The starting design was a 125-residue nanobody modelled against a bacterial bifunctional ornithine acetyltransferase/N-acetylglutamate synthase, of which the sequence here may be one domain.

Target: GATKLISVNVSGAKSISDARKIGKTIVSSNLVKSAIFGEDANFGRIITAIGYSGCEIDPKCTYVQLNQIPVVDKGMAVLFDEQAMSNTLTHEHVTIDVQLGLGNAAATAYGCDLSYDYVRINGSYRT

Starting nanobody: QVQLQESGGGLVQAGGSLRLSCAASGHTLSDYNMGWFRQAPGKEREFVGAIFSVLGIISYADSVKDRFTISRDNAKNTVYLEMNNLKPEDTAVYYCAAASLDDSRLSRPEEMDYWGQGTQVTVSS

Co-folded model of the target and the binder:
């Protein structure tokens, strides 16, 4: 079957370890993968994955985009056009951007919408 | 199964305030995303606001944004809806509801797994 690439860009973390952990938790979440496979704009699964990472999170500083469409802004869920969002999810590449507002560390994690445990992670310090 | 019980409804003059409570029993509220809905006579149940349990991210309907505040007290297993600057169009039965932590479509009544029995709020002009 078709496979979608999932890219998770985590920025504003206190440490590269935290950024990597959050990115890995999102790309490895079967609930996130199944939403993306079903082209379902269920961003609550992304929120849950962030929260279960075990990393320090300040929701008031947290910003999340799905396919460049904001879904969380400074701890508030943002209204978005659900049909437009679902249309972006038909593409082969799905991007999740998480800004934590806690520091300058960043990491990128890659996965796919099928049940692979593979994760490729690149960490950096962004100033 | 979680059981939800709303309280705090009543009659209030326009411009006034009320605080609704939703007490949970049987399970911990922290295991659910929580929503507030309302239903006026002759209308469909409509979204008021919600809180995502894991991170405390909050969403409000546009009609109540800046007037209503959702909060929770995990020690009391209770979620609150603080309603300020009430208007006659806020008159409705208010329901709290709970959904699985993996649901983000909390504005949709059909996504909710458990419902309270509702509490009447009446705003006089």
């Amino acid at each position: 079957g078709a496979t979608k690439l999932i890219s998770v860009n985590v920025s504003g973390a206190k440490s590269i370890s935290d950024a990597r952990k959050i990115g890995k938790t999102i790309v490895s979440s079967n609930l996130v993968k199944s939403a993306i496979f079903g082209e379902d704009a269920n961003f609550g699964r992304i929120i849950t994955a962030i929260g279960y990472s075990g990393c320090e999170i300040d929701p008031k500083c947290t910003y999340v985009q799905l396919n460049q469409i904001p879904v969380v802004d400074k701890g508030m869920a943002v209204l978005f056009d659900e049909q437009a969002m679902s249309n972006t999810l038909t593409h082969e590449h799905v991007t999740i951007d998480v800004q934590l507002g806690l520091g300058n560390a960043a990491a990128t994690a890659y996965g796919c919408d099928l049940s692979y445990d593979y994760v490729r992670i690149n960490g950096s310090y962004r100033t | 199964q979680v059981q939800l019980q709303e309280s705090g409804g009543g009659l209030v003059q326009a411009g006034g305030s009320l605080r609704l409570s939703c007490a949970a029993s049987g399970h911990t509220l922290s295991d659910y995303n929580m929503g507030w809905f309302r239903q006026a006579p002759g209308k469909e149940r409509e979204f008021v606001g919600a809180i995502f349990s894991v991170l405390g991210i909050i969403s409000y309907a546009d009609s109540v944004k800046d007037r209503f505040t959702i909060s929770r007290d995990n020690a009391k297993n209770t979620v609150y809806l603080e309603m300020n600057n009430l208007k006659p169009e806020d008159t409705a039965v208010y329901y709290c509801a709970a959904a699985s932590l993996d649901d983000s479509r909390l504005s949709r009544p059909e996504e909710m797994d458990y419902w309270g029995q509702g509490t009447q709020v009446t705003v006089s002009s």

With residues numbered sequentially along each chain, the binder's CDR2 laid Phe52, Val54 and Leu55 along the target helix spanning Phe43 to Tyr52. Binder Ile57, Ile58 and Tyr60 met the target loop from Gly75 to Ala77. CDR3 was more polar, hydrogen bonding around target Asn42 and forming salt bridges with target Asp40, Arg45 and Glu82. All structures, gains, losses and ties described here were computed, not measured. Each mutant was made from and compared with the best design so far, called the parent.

## Mutant 1: Phe52Tyr and Arg105Pro

Binder Phe52 rested on target Phe43, Gly44 and Ile47, while Arg105 paired with target Asp40. Changing them to tyrosine and proline left the prediction about level, and the parent was kept. Tyr52 held the same contacts, whereas Pro105 lost the salt bridge, which suggested that this charge pair was dispensable here.

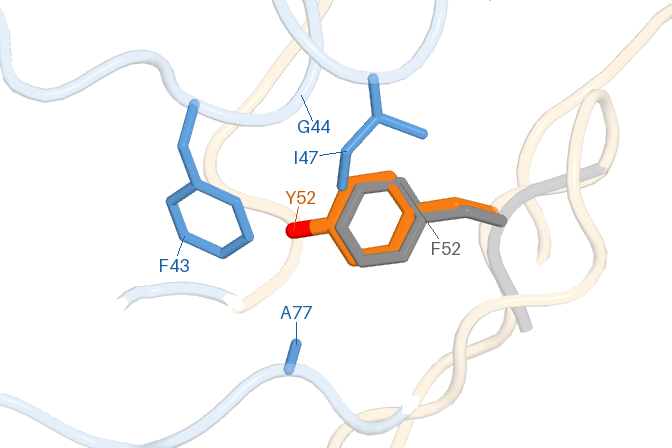
Phe52Tyr, with the old side chain in gray, the new in orange, and target Phe43, Gly44, Ile47 and Ala77 in blue. The close-ups each come from a single predicted structure, whose polar contacts are dashed; the text goes by what most predictions agree on, which may be fewer bonds.

## Mutant 2: Val54Ile and Asp102Ser

Val54 lay against target Thr48, Gly51 and Tyr52. Asp102 touched target Leu31 and formed a salt bridge with target Arg45. The predicted effect was neutral, and neither mutation was retained. Ile54 met the same three residues, while Ser102 kept only the backbone hydrogen bonds to target Asn42 and Arg45. The negative charge apparently mattered little.

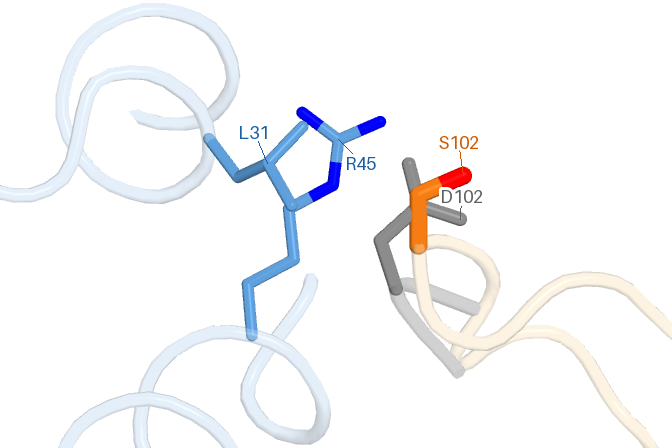
Asp102Ser beside target Leu31 and Arg45.

## Mutant 3: Asp102Trp and Glu110Ser

Asp102, the partner of target Arg45, was replaced together with Glu110, which had no lasting contact. This mutant came out ahead in the prediction and became the parent. Trp102 spread across target Leu31, Arg45, Thr48, Ala49 and Tyr52, although binder Ser104 lost some hydrogen bonds. The surface covered by the indole may have outweighed the lost salt bridge, but its share could not be separated from that of Ser110.

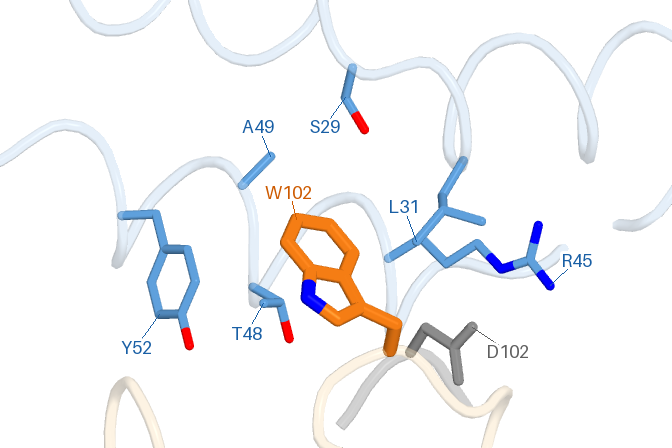
Asp102Trp among target Leu31, Arg45, Thr48, Ala49 and Tyr52.

## Mutant 4: Ile58Leu and Ser107Arg

Ile58 made backbone hydrogen bonds with target Gly75 and Ala77 and leaned on target Met76; Ser107 had no regular partner. The predicted effect was positive, and both mutations were carried forward. Leu58 preserved the old contacts, Arg107 reached target Leu79, and binder Ile57 gained target Pro59. Arginine's long aliphatic stem can lie against a leucine, a plausible benefit, though either mutation could have been responsible.

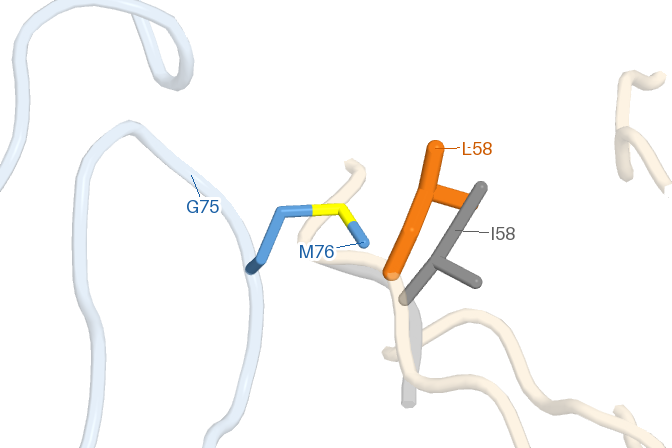
Ile58Leu beside target Gly75 and Met76.

## Mutant 5: Leu58Lys and Trp102Val

Leu58 touched target Met76, and Trp102 covered the patch around target Leu31 and Arg45. With lysine and valine in their places, the prediction hardly moved, so the parent stood. Both positions lost their packing but still hydrogen bonded through the backbone, and binder Arg105 gained a bond to target Ala41. Main-chain contacts may have made these positions tolerant.

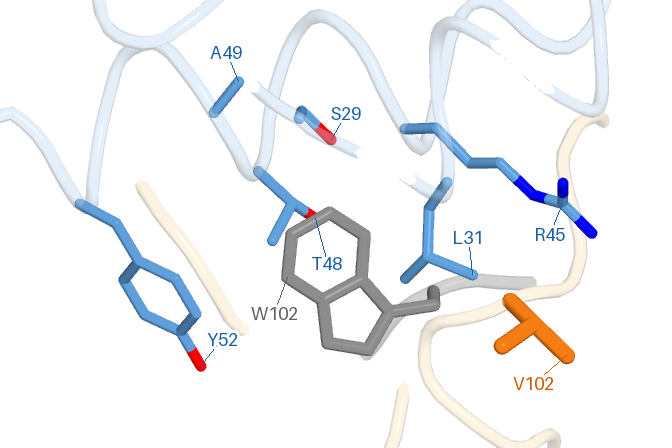
Trp102Val with target Leu31, Arg45, Thr48, Ala49 and Tyr52.

## Mutant 6: Leu55Trp and Trp102Tyr

Leu55 nestled among target Ile47, Ile50, Gly51 and Ile57, while Trp102 extended from target Leu31 to Tyr52. The mutant came out far behind in the prediction and was dropped. Trp55 added target Thr62, but binder Ile57 lost target Pro59 and Val72, and Tyr102 covered less than tryptophan had. Since position 102 had accepted smaller residues, crowding at 55 was the likelier cause.

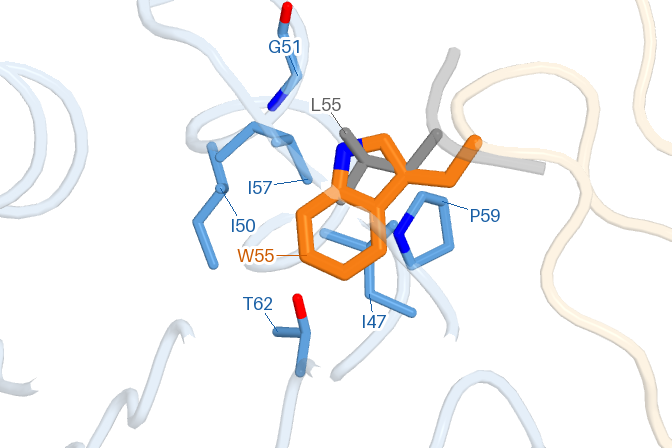
Leu55Trp among target Ile47, Ile50, Gly51, Ile57, Pro59 and Thr62.

## Mutant 7: Asp103Asn and Arg107Gly

Asp103 only grazed target Asn42, Gly44 and Arg45, and Arg107 lay on target Leu79. Replacing them had a negative predicted effect, and the parent remained. Neither new residue held a contact, and binder Ser104 lost a backbone bond to target Gly44. Lost packing, a more flexible loop or the missing charge at 103 could each have contributed.

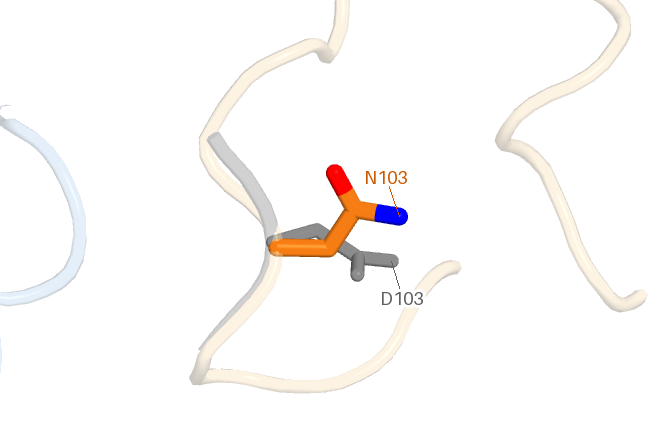
Asp103Asn, with no target residue near enough to be drawn.

## Mutant 8: Leu101Tyr and Asp113Leu

Leu101 hydrogen bonded to target Thr48 through its backbone, whereas Asp113 had no consistent contact. In the prediction the pair came out ahead, giving a new parent. Tyr101 settled against target Leu31 and Thr48, and Leu113 remained unengaged. Binder Val54 also gained target Ile47, and Leu55 took over target Pro59 from binder Ile57. The aromatic ring may have improved the seating of both loops, although an indirect effect of Leu113 was possible.

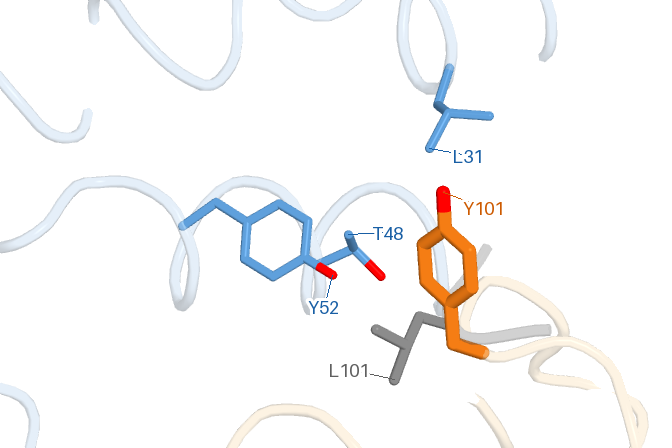
Leu101Tyr beside target Leu31, Thr48 and Tyr52.

## Mutant 9: Val54Pro and Ser104Gly

Val54 now contacted target Ile47, Thr48, Gly51 and Tyr52. Ser104 hydrogen bonded to target Asn42 and the backbone of target Phe43 and Gly44. The predicted effect was strongly negative, and the mutant was set aside. Pro54 lost target Ile47 and Thr48, and Gly104 made only a backbone bond to target Gly44. A serine hydroxyl can satisfy exposed amides at the start of a helix, so both polar and nonpolar fit probably suffered.

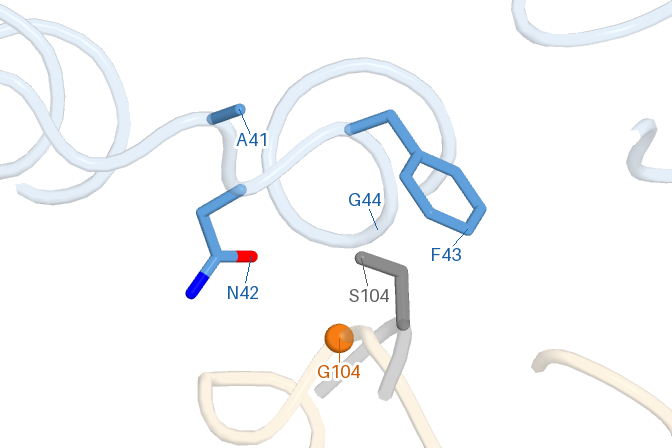
Ser104Gly beside target Ala41, Asn42, Phe43 and Gly44.

## Mutant 10: Asp103Ser and Arg108Tyr

In this parent, Asp103 hydrogen bonded to target Asn42, and Arg108 paired with target Glu82. The mutant fell behind in the prediction and was not kept. Both interactions faded to glancing contacts, and binder Ser104 lost its bond to target Gly44. Serine was perhaps too short, and tyrosine lacked the charge for a salt bridge.

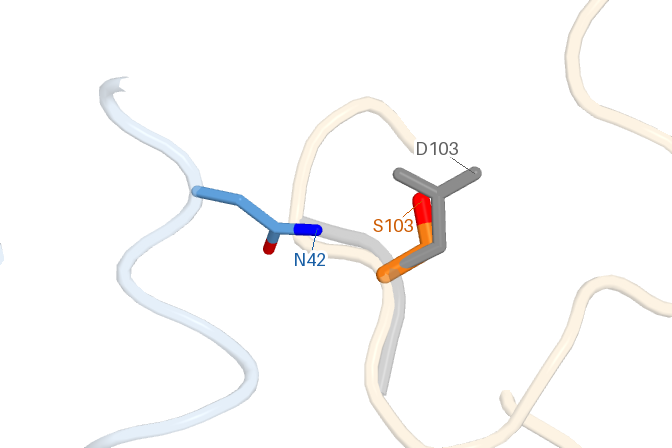
Asp103Ser beside target Asn42.

## Mutant 11: Phe52Arg and Arg108Lys

Phe52 sat on target Phe43 and Ile47, and Arg108 faced target Glu82. Here the predicted effect was large and negative, leaving the parent in place. The binder could not be positioned reliably, so no contacts were available to explain the result. Placing a charge on a hydrophobic patch seemed more suspect than exchanging arginine for lysine.

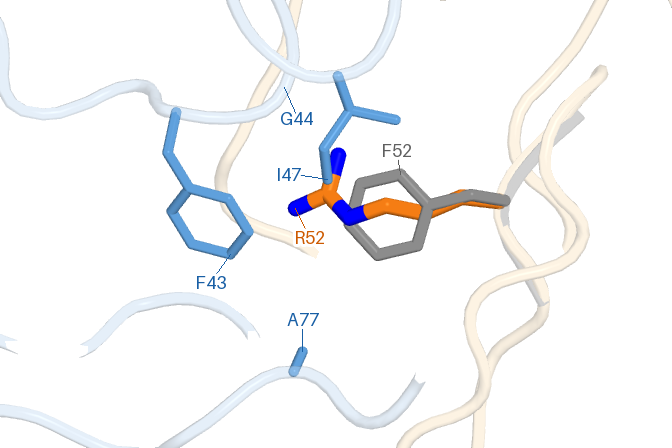
Phe52Arg laid onto the parent's pose, with target Phe43, Gly44, Ile47 and Ala77.

## Mutant 12: Val54Pro and Ser104Thr

Val54, on the target helix, was changed along with Ser104, bonded at that helix's first turn. The prediction put this mutant far behind, and it was discarded. Pro54 again touched only target Gly51 and Tyr52. Thr104 kept a hydrogen bond to target Asn42 but lost those to the helix backbone. The proline shared with mutant 9 could have explained both results, leaving the cost of threonine uncertain.

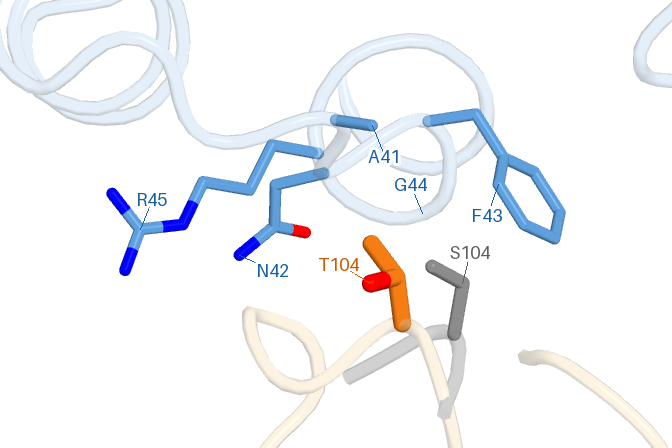
Ser104Thr with target Ala41, Asn42, Phe43, Gly44 and Arg45.

## Mutant 13: Val54Leu and Arg105Trp

Val54 fitted between target Ile47 and Tyr52, and Arg105 bridged to target Asp40. Enlarging both had a sharply negative predicted effect, so the parent was retained. Leu54 lost target Ile47, while Trp105 traded the salt bridge for target Ala41, Phe43, Phe80 and Glu82. Binder Trp102 gained packing, but it and Asp103 lost hydrogen bonds. The added bulk may have shifted the loops at a cost the new contacts could not repay.

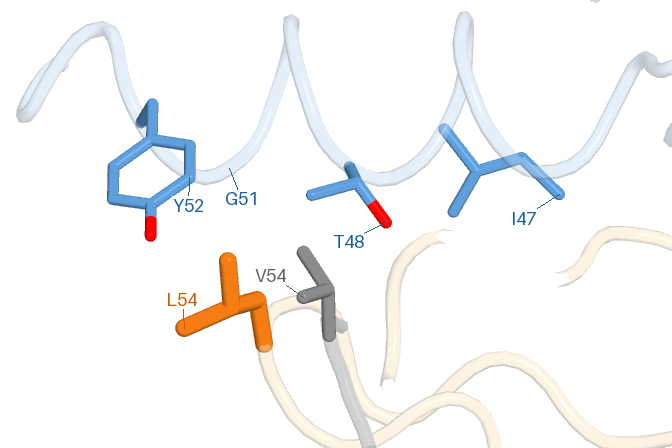
Val54Leu against target Ile47, Thr48, Gly51 and Tyr52.

## Mutant 14: Trp102Asp and Ser110Glu

These mutations reversed those of mutant 3. Trp102 by now touched target Leu31, Asn42 and Arg45, and Ser110 had no stable partner. The prediction was essentially a tie, and the parent stayed. Asp102 recovered its salt bridge with target Arg45, while Glu110 remained free. Tryptophan may have mattered less once binder Tyr101 covered target Leu31 and Thr48.

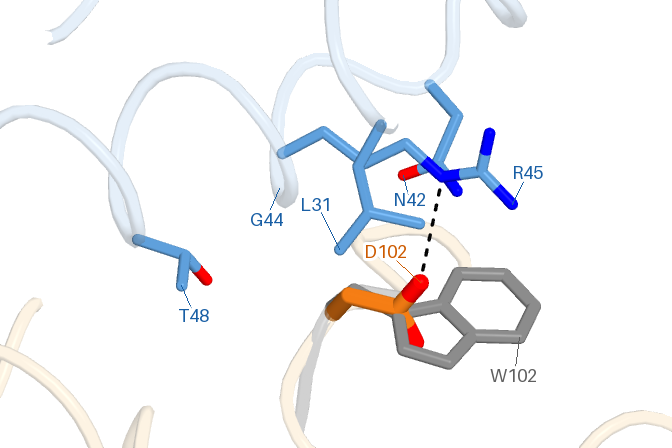
Trp102Asp with target Leu31, Asn42, Gly44, Arg45 and Thr48.

## Mutant 15: Ser104Ile and Arg107Leu

Ser104 bonded to target Asn42, Phe43 and Gly44, and Arg107 rested on target Leu79. The mutant came out far behind in the prediction and was not adopted. Ile104 kept only a backbone bond to target Asn42, and Leu107 lost hold of the target. A bulky residue without a hydroxyl probably suited the helix end poorly, though the change at 107 may have added to the loss.

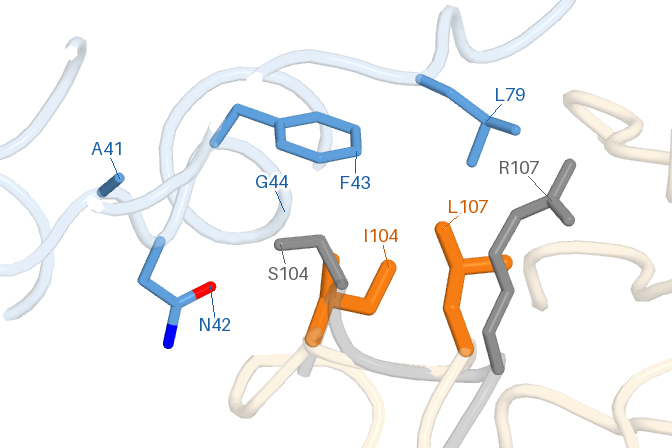
Ser104Ile and Arg107Leu with target Ala41, Asn42, Phe43, Gly44 and Leu79.

## The resulting design

The best design was mutant 8, which carried Ile58Leu, Leu101Tyr, Asp102Trp, Ser107Arg, Glu110Ser and Asp113Leu. It came out far ahead of the start in the prediction, with a confidently modelled interface.

Final sequence: QVQLQESGGGLVQAGGSLRLSCAASGHTLSDYNMGWFRQAPGKEREFVGAIFSVLGILSYADSVKDRFTISRDNAKNTVYLEMNNLKPEDTAVYYCAAASYWDSRLRRPSEMLYWGQGTQVTVSS

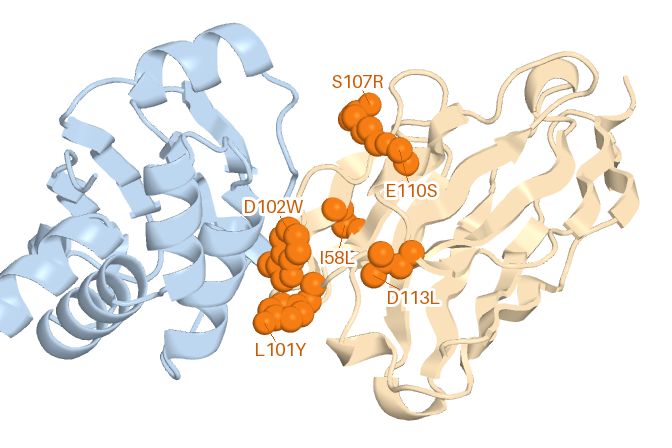
The final complex, with the target in pale blue, the binder in pale orange and side chains that differ from the start as orange spheres.

Because mutations came in pairs, preferences at single positions remained inferences. Along the target helix, the predictions favored a closely fitted hydrophobic CDR2: an aromatic ring at binder position 52, valine or isoleucine at 54, and leucine at 55. Beside them, binder Ile57 and the backbone of residue 58 held the target loop around Met76.

In CDR3, they favored Tyr101 over target Leu31 and Thr48, Asp103 and the small hydroxyl of Ser104 near target Asn42, and arginines at 107 and 108 for target Leu79 and Glu82. Binder positions 58 and 102 accepted varied side chains. The changes to avoid, by these predictions, were charge at 52, proline or leucine at 54, tryptophan at 55 or 105, and replacements that stripped the contacts from 103, 104, 107 or 108.